The target is a protein from unclassified Candidatus Heimdallarchaeota that contains the N-terminal domain of a PadR transcription regulator. The site is mostly helical: a patch of tyrosines and small side chains, bordered by several arginines.

Target sequence: MYKDKKYKPVDRLWKKLRLDNLWMWILKLLMEENKYAYELRQEIKERFKFEPATVTSYAVLYRLERQGYVSEASRSKTPNRKYYEITDLGKEAFELAKKVLNGTMTELLETTE

The binder is a 122-residue nanobody, which starts as: QVQLQESGGGLVQAGGSLRLSCAASGNVGSIIFMGWYRQAPGKERELVAGIGIDGLIEYADSVKGRFTISRDNAKNTVYLQMNSLKPEDTAVYYCAVLIFNDDLGDEFNLYWGQGTQVTVSS

Predicted structure:
């Protein structure tokens, strides 16, 4: 449905919510467990049925870390792998993102009386 | 502002080896990812091998065990050692380098080499 040429704006919306906002999906997974870049991409593919490119994943993770939403975990389950940990700021950002999405749906479903 | 110098391609018999190199120069800033992609005629460009800033190495399934990627951080250079080459490895190979410029605008730039032909004859 979302990839049908007849509904191009819906296809664009689907992509914008996922690929262009990959950070939300990464933070969701890091809320559950510290992970490294490959694990994040594989779990997104398996659970959420979209596949971010390797370059995109590195860019998003780098930006999240620079902005303080994630950091390198103090412990690593696998040697020579950088595990990411969500920060308190990251948790706050994820909660705010959920409110934005819920508010958007509430407004879109509003009826004029 | 960033230049990529690729070398090492050519014609080789099946079972042979080639070593590709790609050196990044200029205002390279922070290098987030370096790697090799390839594109055969009529196919989409695909990741062959890459190294992220986190040190993690990835290979396409079709090249695992035959190709080895490495980097020399002092020279900002990435290498691809290609062993046990097969005719299906024939493609143009492109170096790709993801660079971040440190500013509030959060600017990423993905640079591509000019491409290096690799031809594997049977």
């Amino acid at each position: 449905m979302y990839k049908d040429k007849k509904y191009k704006p819906v296809d664009r919306l689907w992509k914008k919510l996922r690929l262009d906002n990959l950070w939300m999906w990464i933070l969701k997974l890091l809320m559950e467990e510290n992970k490294y870049a490959y694990e994040l991409r594989q779990e997104i593919k398996e659970r959420f049925k979209f596949e971010p490119a390797t370059v995109t994943s590195y860019a998003v993770l780098y930006r999240l870390e620079r902005q303080g939403y994630v950091s390198e975990a103090s412990r690593s389950k696998t040697p020579n792998r950088k595990y990411y940990e969500i920060t308190d700021l990251g948790k706050e950002a994820f909660e705010l993102a959920k409110k934005v999405l819920n508010g958007t749906m509430t407004e879109l479903l509003e009826t004029t009386e | 502002q960033v230049q990529l110098q690729e070398s090492g391609g050519g014609l080789v018999q099946a079972g042979g080896s080639l070593r590709l190199s790609c050196a990044a120069s200029g205002n390279v800033g922070s290098i987030i990812f370096m790697g090799w992609y390839r594109q055969a005629p009529g196919k989409e460009r695909e990741l062959v091998a890459g190294i992220g800033i986190d040190g993690l190495i990835e290979y396409a399934d079709s090249v695992k065990g035959r190709f080895t990627i490495s980097r020399d951080n002092a020279k900002n250079t990435v290498y691809l050692q290609m062993n046990s080459l097969k005719p299906e490895d024939t493609a143009v190979y492109y170096c790709a380098v993801l660079i971040f410029n440190d500013d509030l605008g959060d600017e990423f730039n993905l640079y591509w080499g000019q491409g290096t032909q690799v031809t594997v004859s049977s």

Numbering is sequential along each chain, with no antibody scheme applied, and every change is made in the binder. All structures and binding outcomes here are predictions drawn from computed models, and none is measured.

At the start, the binder's three loops, CDR1, CDR2 and CDR3, lay hydrophobic side chains over target Val55, Tyr58, Ala59 and Tyr62, while acidic ones meet target Arg41, Arg63 and Arg66. Each step is compared with the parent sequence, meaning the best design so far, and is carried forward only if it improves the prediction.

Problem: Say whether p.Leu98Trp + p.Asp102Trp is predicted to hurt or help binding.

Solution: It hurts predicted binding badly. In the parent's CDR3, Leu98 rests on target Val55 and Ala59, and Asp102 forms a salt bridge with target Arg66. The variant cannot be placed reliably, but tryptophan may crowd the first site and cannot supply the charge at the second.

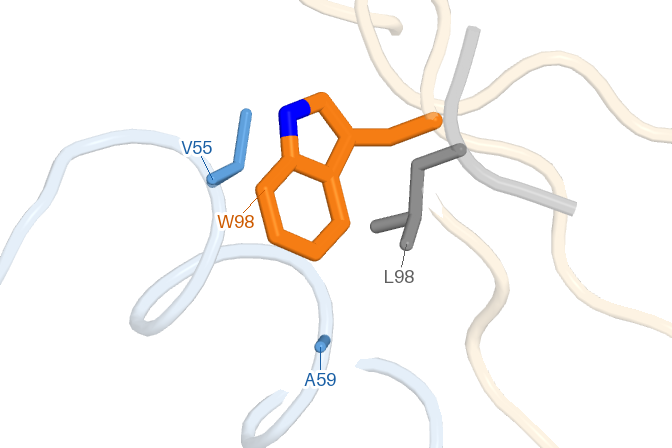
Binder p.Leu98Trp beside target Val55 and Ala59, with the old side chain gray, the new one orange and target residues blue. Here and below, any dashes link polar atoms that lie close in one sampled model; the text counts only contacts that most of the models share.

Problem: Does p.Ile32Asp + p.Gly52Ala leave predicted binding unchanged?

Solution: No, it goes down sharply. Binder Ile32, in CDR1, lies against target Tyr58 and Tyr62, while Gly52, in CDR2, grazes that same Tyr58. No dependable pose emerges; burying a charge against two aromatic rings is a plausible cost.

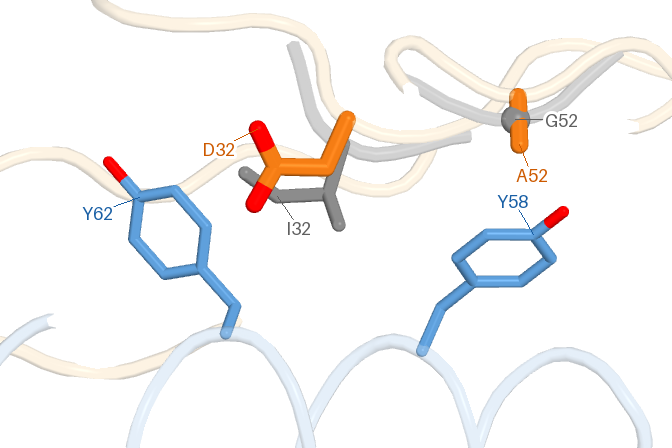
Binder p.Ile32Asp + p.Gly52Ala, overlaid on the parent's pose, with target Tyr58 and Tyr62.

Problem: Could p.Ile53Gln + p.Leu98Phe give the binder a tighter modelled hold?

Solution: No, a much looser one. Ile53, in the parent's CDR2, touches target Tyr62, and binder Leu98 covers target Val55 and Ala59. Added polarity at one contact and bulk at the other may disturb both, though the new arrangement is uncertain.

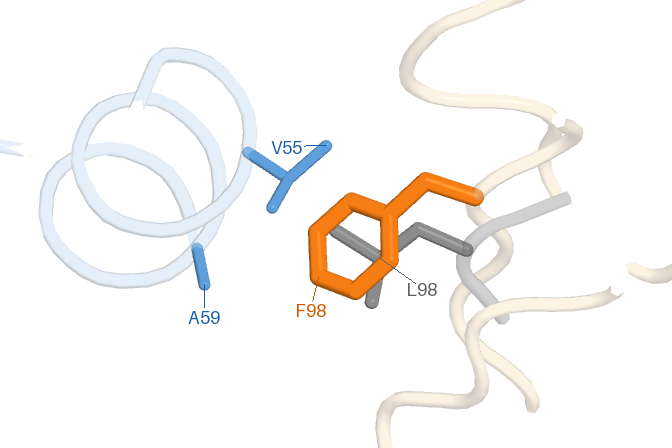
Binder p.Leu98Phe with target Val55 and Ala59.

Problem: Is the p.Gly52Tyr + p.Asp102Tyr variant expected to bind worse than the parent sequence?

Solution: Yes, it is predicted to be worse. A large ring replaces the glycine beside target Tyr58, and the charge paired with target Arg66 disappears. Either could matter, and without a trustworthy pose the new tyrosines' contacts are unknown.

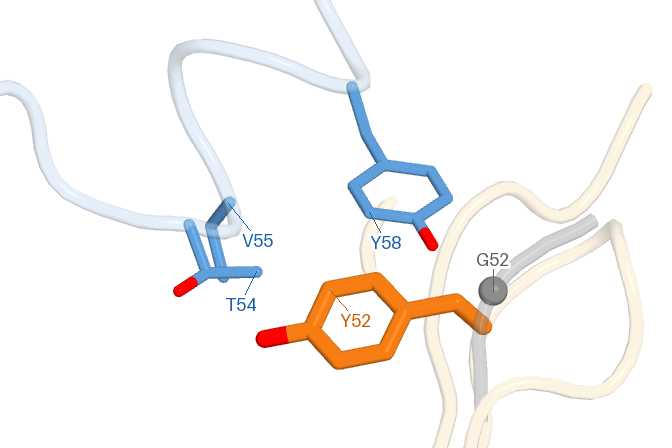
Binder p.Gly52Tyr with target Thr54, Val55 and Tyr58.

Problem: Can you tell whether p.Leu56Met + p.Phe100Ile improves or worsens computed binding?

Solution: It worsens it. In the parent, CDR2's Leu56 leans on target Tyr36 and Arg81, and CDR3's Phe100 on target Tyr62 and Arg66. The variant's placement is unresolved. Both replacements are hydrophobic, which suggests that shape matters too: a flat ring can suit tyrosine and arginine neighbours better than a branched chain does.

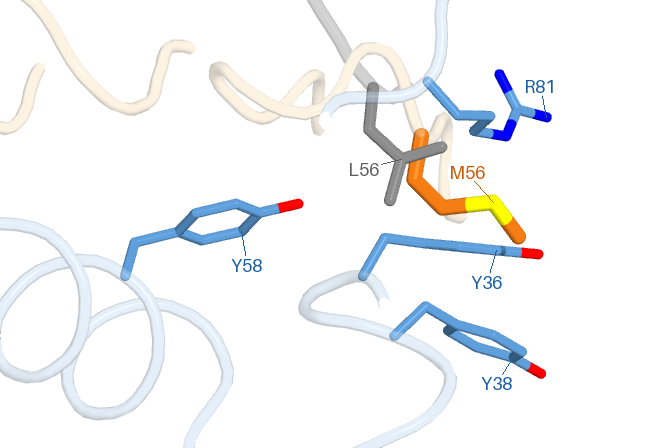
Binder p.Leu56Met with target Tyr36, Tyr38, Tyr58 and Arg81.

Problem: What is the predicted effect of p.Asp54Leu + p.Phe100Lys on binding?

Solution: Negative, and strongly so. Binder Asp54, in CDR2, hydrogen-bonds to target Tyr58 and touches target Lys82; a leucine side chain cannot make that bond. Lysine at binder position 100 replaces a ring with a positive charge that target Arg66 may repel. The model offers no firm pose to check this.

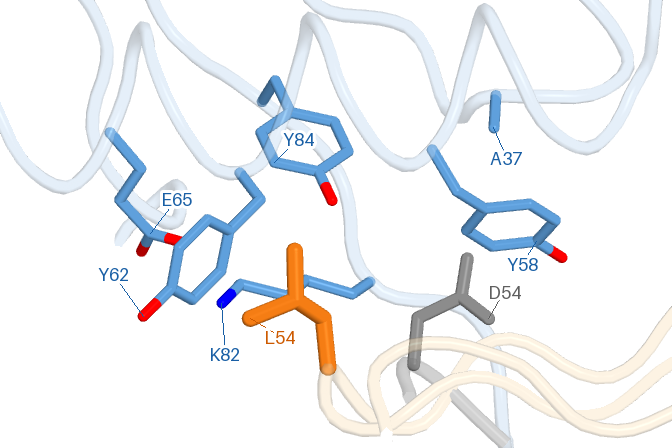
Binder p.Asp54Leu with target residues including Tyr58, Lys82 and Tyr84.

Problem: Say whether p.Phe33Trp + p.Gly52Gln hurts or helps modelled binding.

Solution: It hurts greatly. Phe33, in the parent's CDR1, spans target Thr54, Val55 and Tyr58, with binder Gly52 also close to that tyrosine. Enlarging both may overfill the space, although the resulting contacts cannot be assigned.

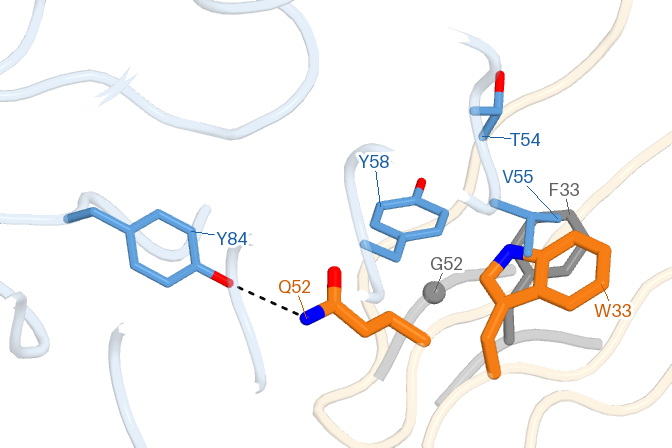
Binder p.Phe33Trp + p.Gly52Gln with target Thr54, Val55, Tyr58 and Tyr84.

Problem: Does p.Phe33Asn + p.Phe108Gln leave computed binding unchanged?

Solution: No, it falls steeply. The binder gives up its ring on target Thr54, Val55 and Tyr58, along with the CDR3 ring on target Ala59, Tyr62 and Arg63. No convincing pose remains, and polar amides are probably poor substitutes for these broad nonpolar surfaces.

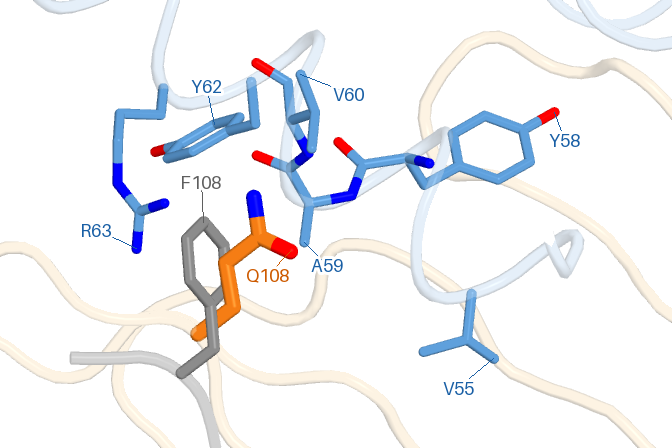
Binder p.Phe108Gln, overlaid on the parent's pose, with target residues including Ala59, Tyr62 and Arg63.

Problem: Could p.Leu98Met + p.Asp106Glu tighten the predicted hold on the target?

Solution: No, it loosens it. Binder Asp106, in CDR3, holds target Arg63 through a salt bridge and a backbone hydrogen bond, while binder Leu98 meets target Val55 and Ala59. Both changes preserve the general chemistry, so extra length and flexibility may be the cost, but the new geometry is unsettled.

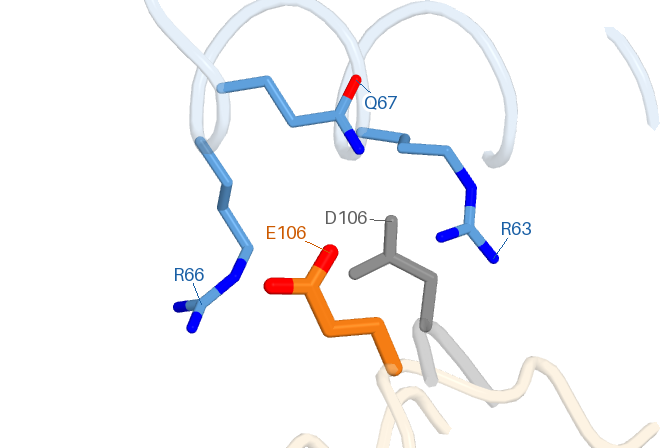
Binder p.Asp106Glu with target Arg63, Arg66 and Gln67.

Problem: Is the p.Ile53Tyr + p.Leu56Asp variant expected to bind worse than the parent sequence?

Solution: No, it is predicted to be far better. Binder Tyr53 keeps isoleucine's contact with target Tyr62, adds target Tyr58, and hydrogen-bonds to target Glu65 and Tyr84. Where leucine lay against target Tyr36 and Arg81, binder Asp56 forms a salt bridge with that arginine, touches target Ala37 and hydrogen-bonds to the backbone of target Tyr38. Nearby, binder Asp54 gains packing and a hydrogen bond with target Tyr84, and binder Glu58 meets target Tyr38.

CDR2 appears to match the site's polar groups better, though neither change can take sole credit. Both enter the parent sequence.

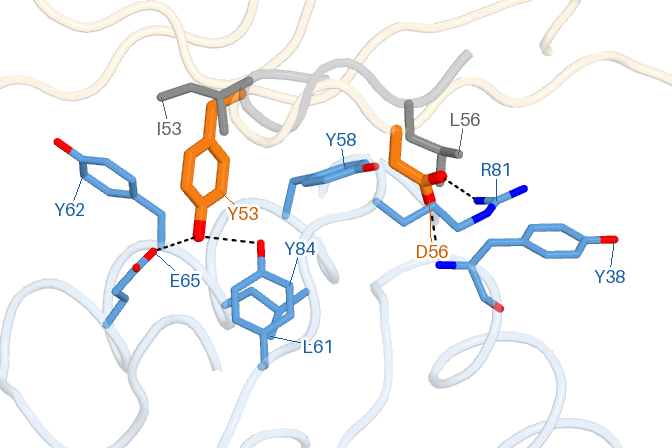
Binder p.Ile53Tyr + p.Leu56Asp with target residues including Tyr38, Tyr58, Tyr62, Glu65, Arg81 and Tyr84.

Problem: Can you tell whether p.Leu98Phe + p.Asp102Asn improves or worsens predicted binding?

Solution: It worsens it. Binder Phe98 touches target Val55 and Ala59, as leucine does, while binder Asn102 makes a hydrogen bond to target Arg66 in place of the salt bridge. Lost charge pairing is a likely cost, though the ring may also fit less well.

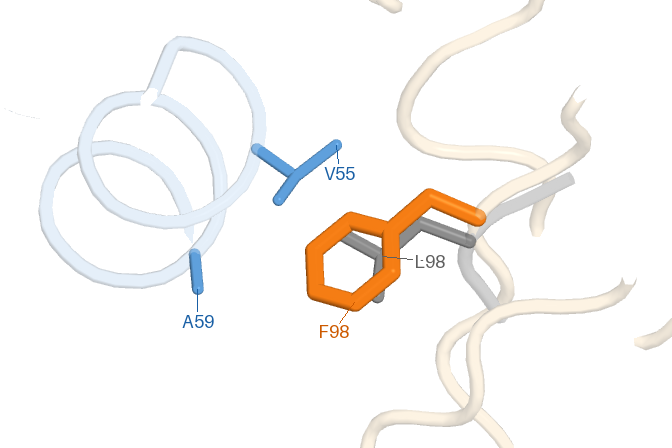
Binder p.Leu98Phe beside target Val55 and Ala59.

Problem: What is the computed effect of p.Gly52Tyr + p.Phe108Met on binding?

Solution: Negative, by a wide margin. Binder Tyr52 reaches target Thr54, Val55 and Tyr58, apparently displacing binder Phe33 from the threonine and tyrosine. Binder Met108 keeps target Ala59 but loses Tyr62 and Arg63, and binder Tyr53 loses its bond to target Glu65. Gains elsewhere, including a hydrogen bond from binder Ser30 to target Tyr62, seem not to compensate.

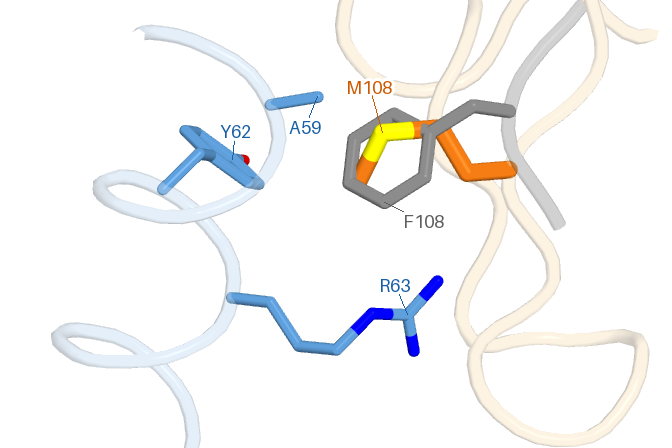
Binder p.Phe108Met with target Ala59, Tyr62 and Arg63.

Problem: Say whether p.Phe33Ile + p.Phe108Ile is expected to hurt or help binding.

Solution: It hurts predicted binding severely. Binder Ile33 retains target Tyr58 but loses Thr54 and Val55, and binder Ile108 no longer reaches target Tyr62. The salt bridge from binder Asp102 to target Arg66 also goes. Isoleucine seems unable to cover the surface that the rings span.

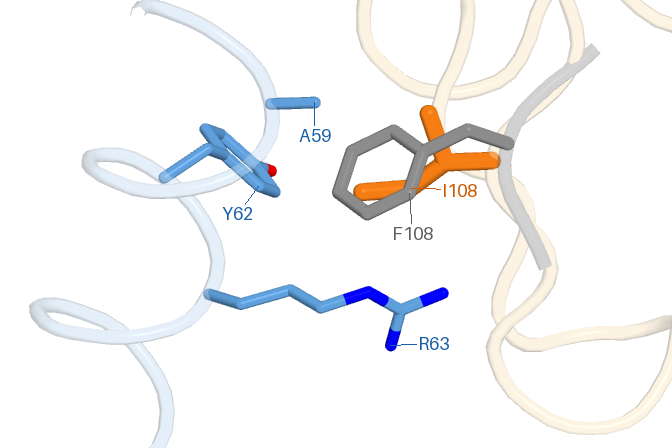
Binder p.Phe108Ile with target Ala59, Tyr62 and Arg63.

Problem: Does p.Asp54Glu + p.Phe108Gly leave modelled binding unchanged?

Solution: No, it drops a long way. Glycine removes the side chain covering target Ala59, Tyr62 and Arg63, and glutamate lengthens the one fitted against target Lys82 and Tyr84. The missing ring is a natural suspect, but there is no reliable pose to consult.

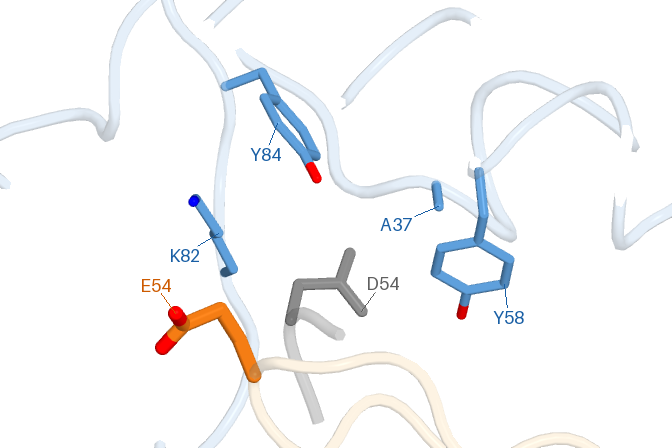
Binder p.Asp54Glu with target Ala37, Tyr58, Lys82 and Tyr84.

Problem: Could p.Tyr53Lys + p.Asp54Tyr give a tighter predicted hold?

Solution: No, a looser one. Binder Lys53 only brushes target Tyr62, without tyrosine's bonds to target Glu65 and Tyr84. Binder Tyr54 keeps target Lys82 but loses Tyr84. Binder Asp56 also leaves target Ala37, Tyr38 and Arg81 for Tyr58, suggesting that the disturbance spreads along CDR2.

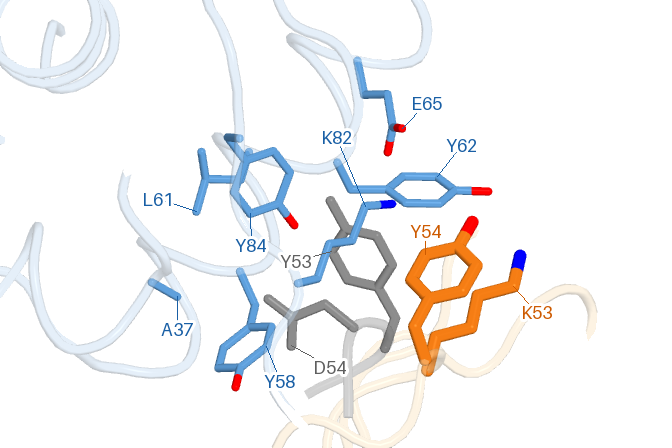
Binder p.Tyr53Lys + p.Asp54Tyr with target residues including Tyr62, Glu65, Lys82 and Tyr84.

Problem: Is the p.Tyr53Val + p.Phe108Ala variant predicted to bind worse than the parent sequence?

Solution: Yes, far worse. Both parent rings touch target Tyr62, whereas binder Val53 makes no lasting contact and binder Ala108 scarcely reaches target Ala59. Binder Asp56 also loses its bond to the backbone of target Tyr38. The smaller side chains probably leave too much of the site uncovered.

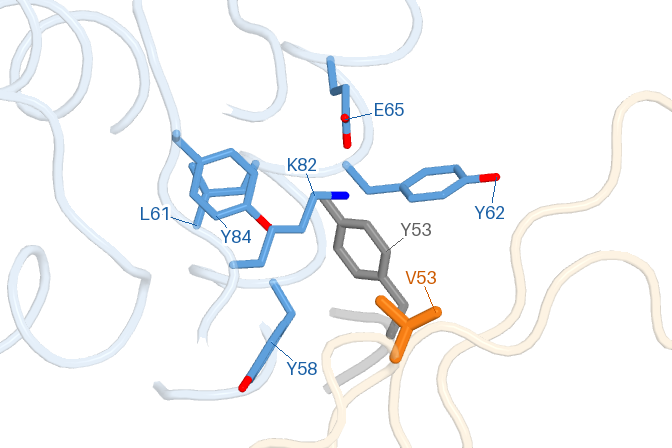
Binder p.Tyr53Val with target residues including Tyr58, Tyr62, Glu65 and Tyr84.

Problem: Can you tell whether p.Ile32Val + p.Asp56Glu improves or worsens computed binding?

Solution: It improves it. Binder Val32 keeps isoleucine's contacts with target Tyr58 and Tyr62. Binder Glu56 preserves the salt bridge to target Arg81, trading contact with target Ala37 and the backbone bond for packing against target Tyr36 and Tyr38. Binder Ser30 gains a hydrogen bond to target Tyr62, and binder Tyr53 settles against target Tyr84.

The longer acid may combine charge pairing with better packing, although valine could contribute too. Both changes enter the parent sequence.

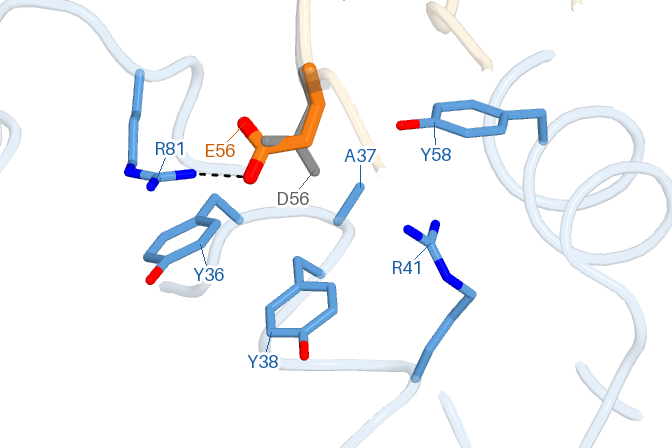
Binder p.Asp56Glu with target residues including Tyr36, Ala37, Tyr38 and Arg81.

Problem: What is the predicted effect of p.Ser30Thr + p.Asp102Glu on binding?

Solution: Neutral. In CDR1, Thr30 rests against target Tyr62 instead of hydrogen-bonding to it. Binder Glu102 keeps the packing and salt bridge with target Arg66, which now also pairs with binder Asp106. Preserving the charge may explain the similar result, and the parent sequence stays.

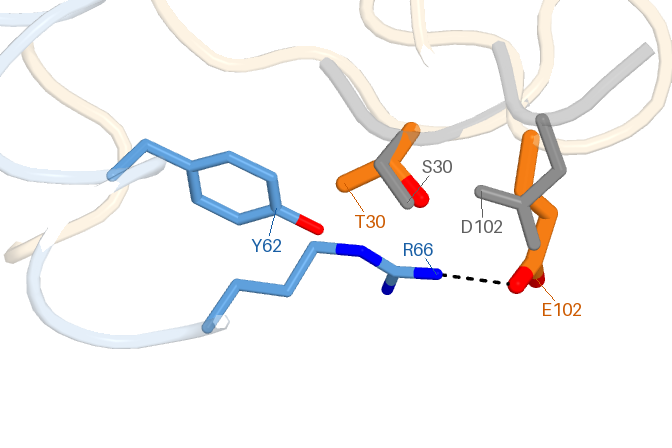
Binder p.Ser30Thr + p.Asp102Glu with target Tyr62 and Arg66.

Problem: Say whether p.Val32Thr + p.Asp54Tyr hurts or helps modelled binding.

Solution: It hurts a great deal. Threonine brings a hydroxyl to a nonpolar contact with target Tyr58 and Tyr62, while a bulky ring replaces the aspartate that hydrogen-bonds to target Tyr58 and Tyr84. Either may be costly, and the variant cannot be positioned with confidence.

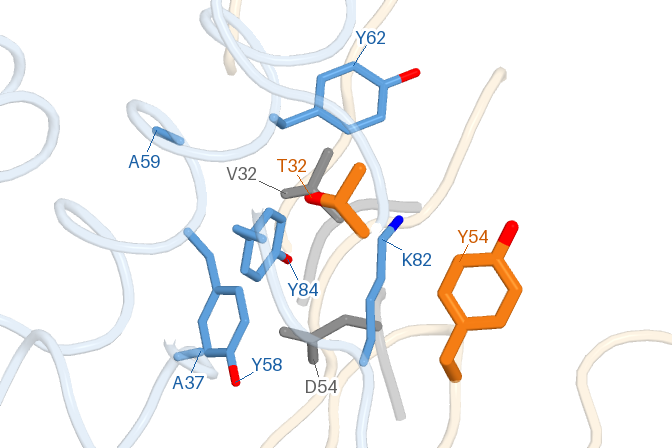
Binder p.Val32Thr + p.Asp54Tyr, overlaid on the parent's pose, with target residues including Tyr58, Tyr62, Lys82 and Tyr84.

The best design overall carries p.Ile32Val + p.Ile53Tyr + p.Leu56Glu relative to the start. It has a confidently modelled interface and is predicted to bind far better than the starting nanobody.

Final sequence: QVQLQESGGGLVQAGGSLRLSCAASGNVGSIVFMGWYRQAPGKERELVAGIGYDGEIEYADSVKGRFTISRDNAKNTVYLQMNSLKPEDTAVYYCAVLIFNDDLGDEFNLYWGQGTQVTVSS

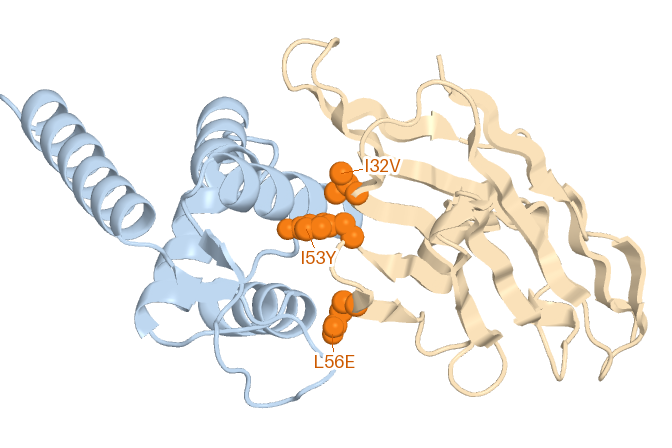
The whole final complex, with the target pale blue, the binder pale orange and the side chains that differ from the start as orange spheres.

Because every step pairs two changes, the preferences of single positions are inferences. At the centre of the site, the predictions favor aromatic cover: binder Phe33, Phe100 and Phe108 over the target helix running from Thr54 to Arg66. Aliphatic side chains fill in around them, with valine or isoleucine at binder position 32 and leucines at 98 and 110, while Gly52 appears to leave room for Phe33. Tyrosine suits binder position 53, where it both packs among the target's tyrosines and hydrogen-bonds to target Glu65 and Tyr84.

Around the rim, the predictions favor acids. Binder position 56 pairs with target Arg81, binder Glu58 with target Arg41, and aspartate or glutamate at binder position 102 with target Arg66. Binder Asp54 hydrogen-bonds to target Tyr58 and Tyr84, and the backbone of binder Asp106 to target Arg63. In the binder, the predictions argue against shrinking the central rings or swapping them for polar chains, adding polarity at 32, enlarging 52, 54 or 98, and removing the negative charges at 54 and 102.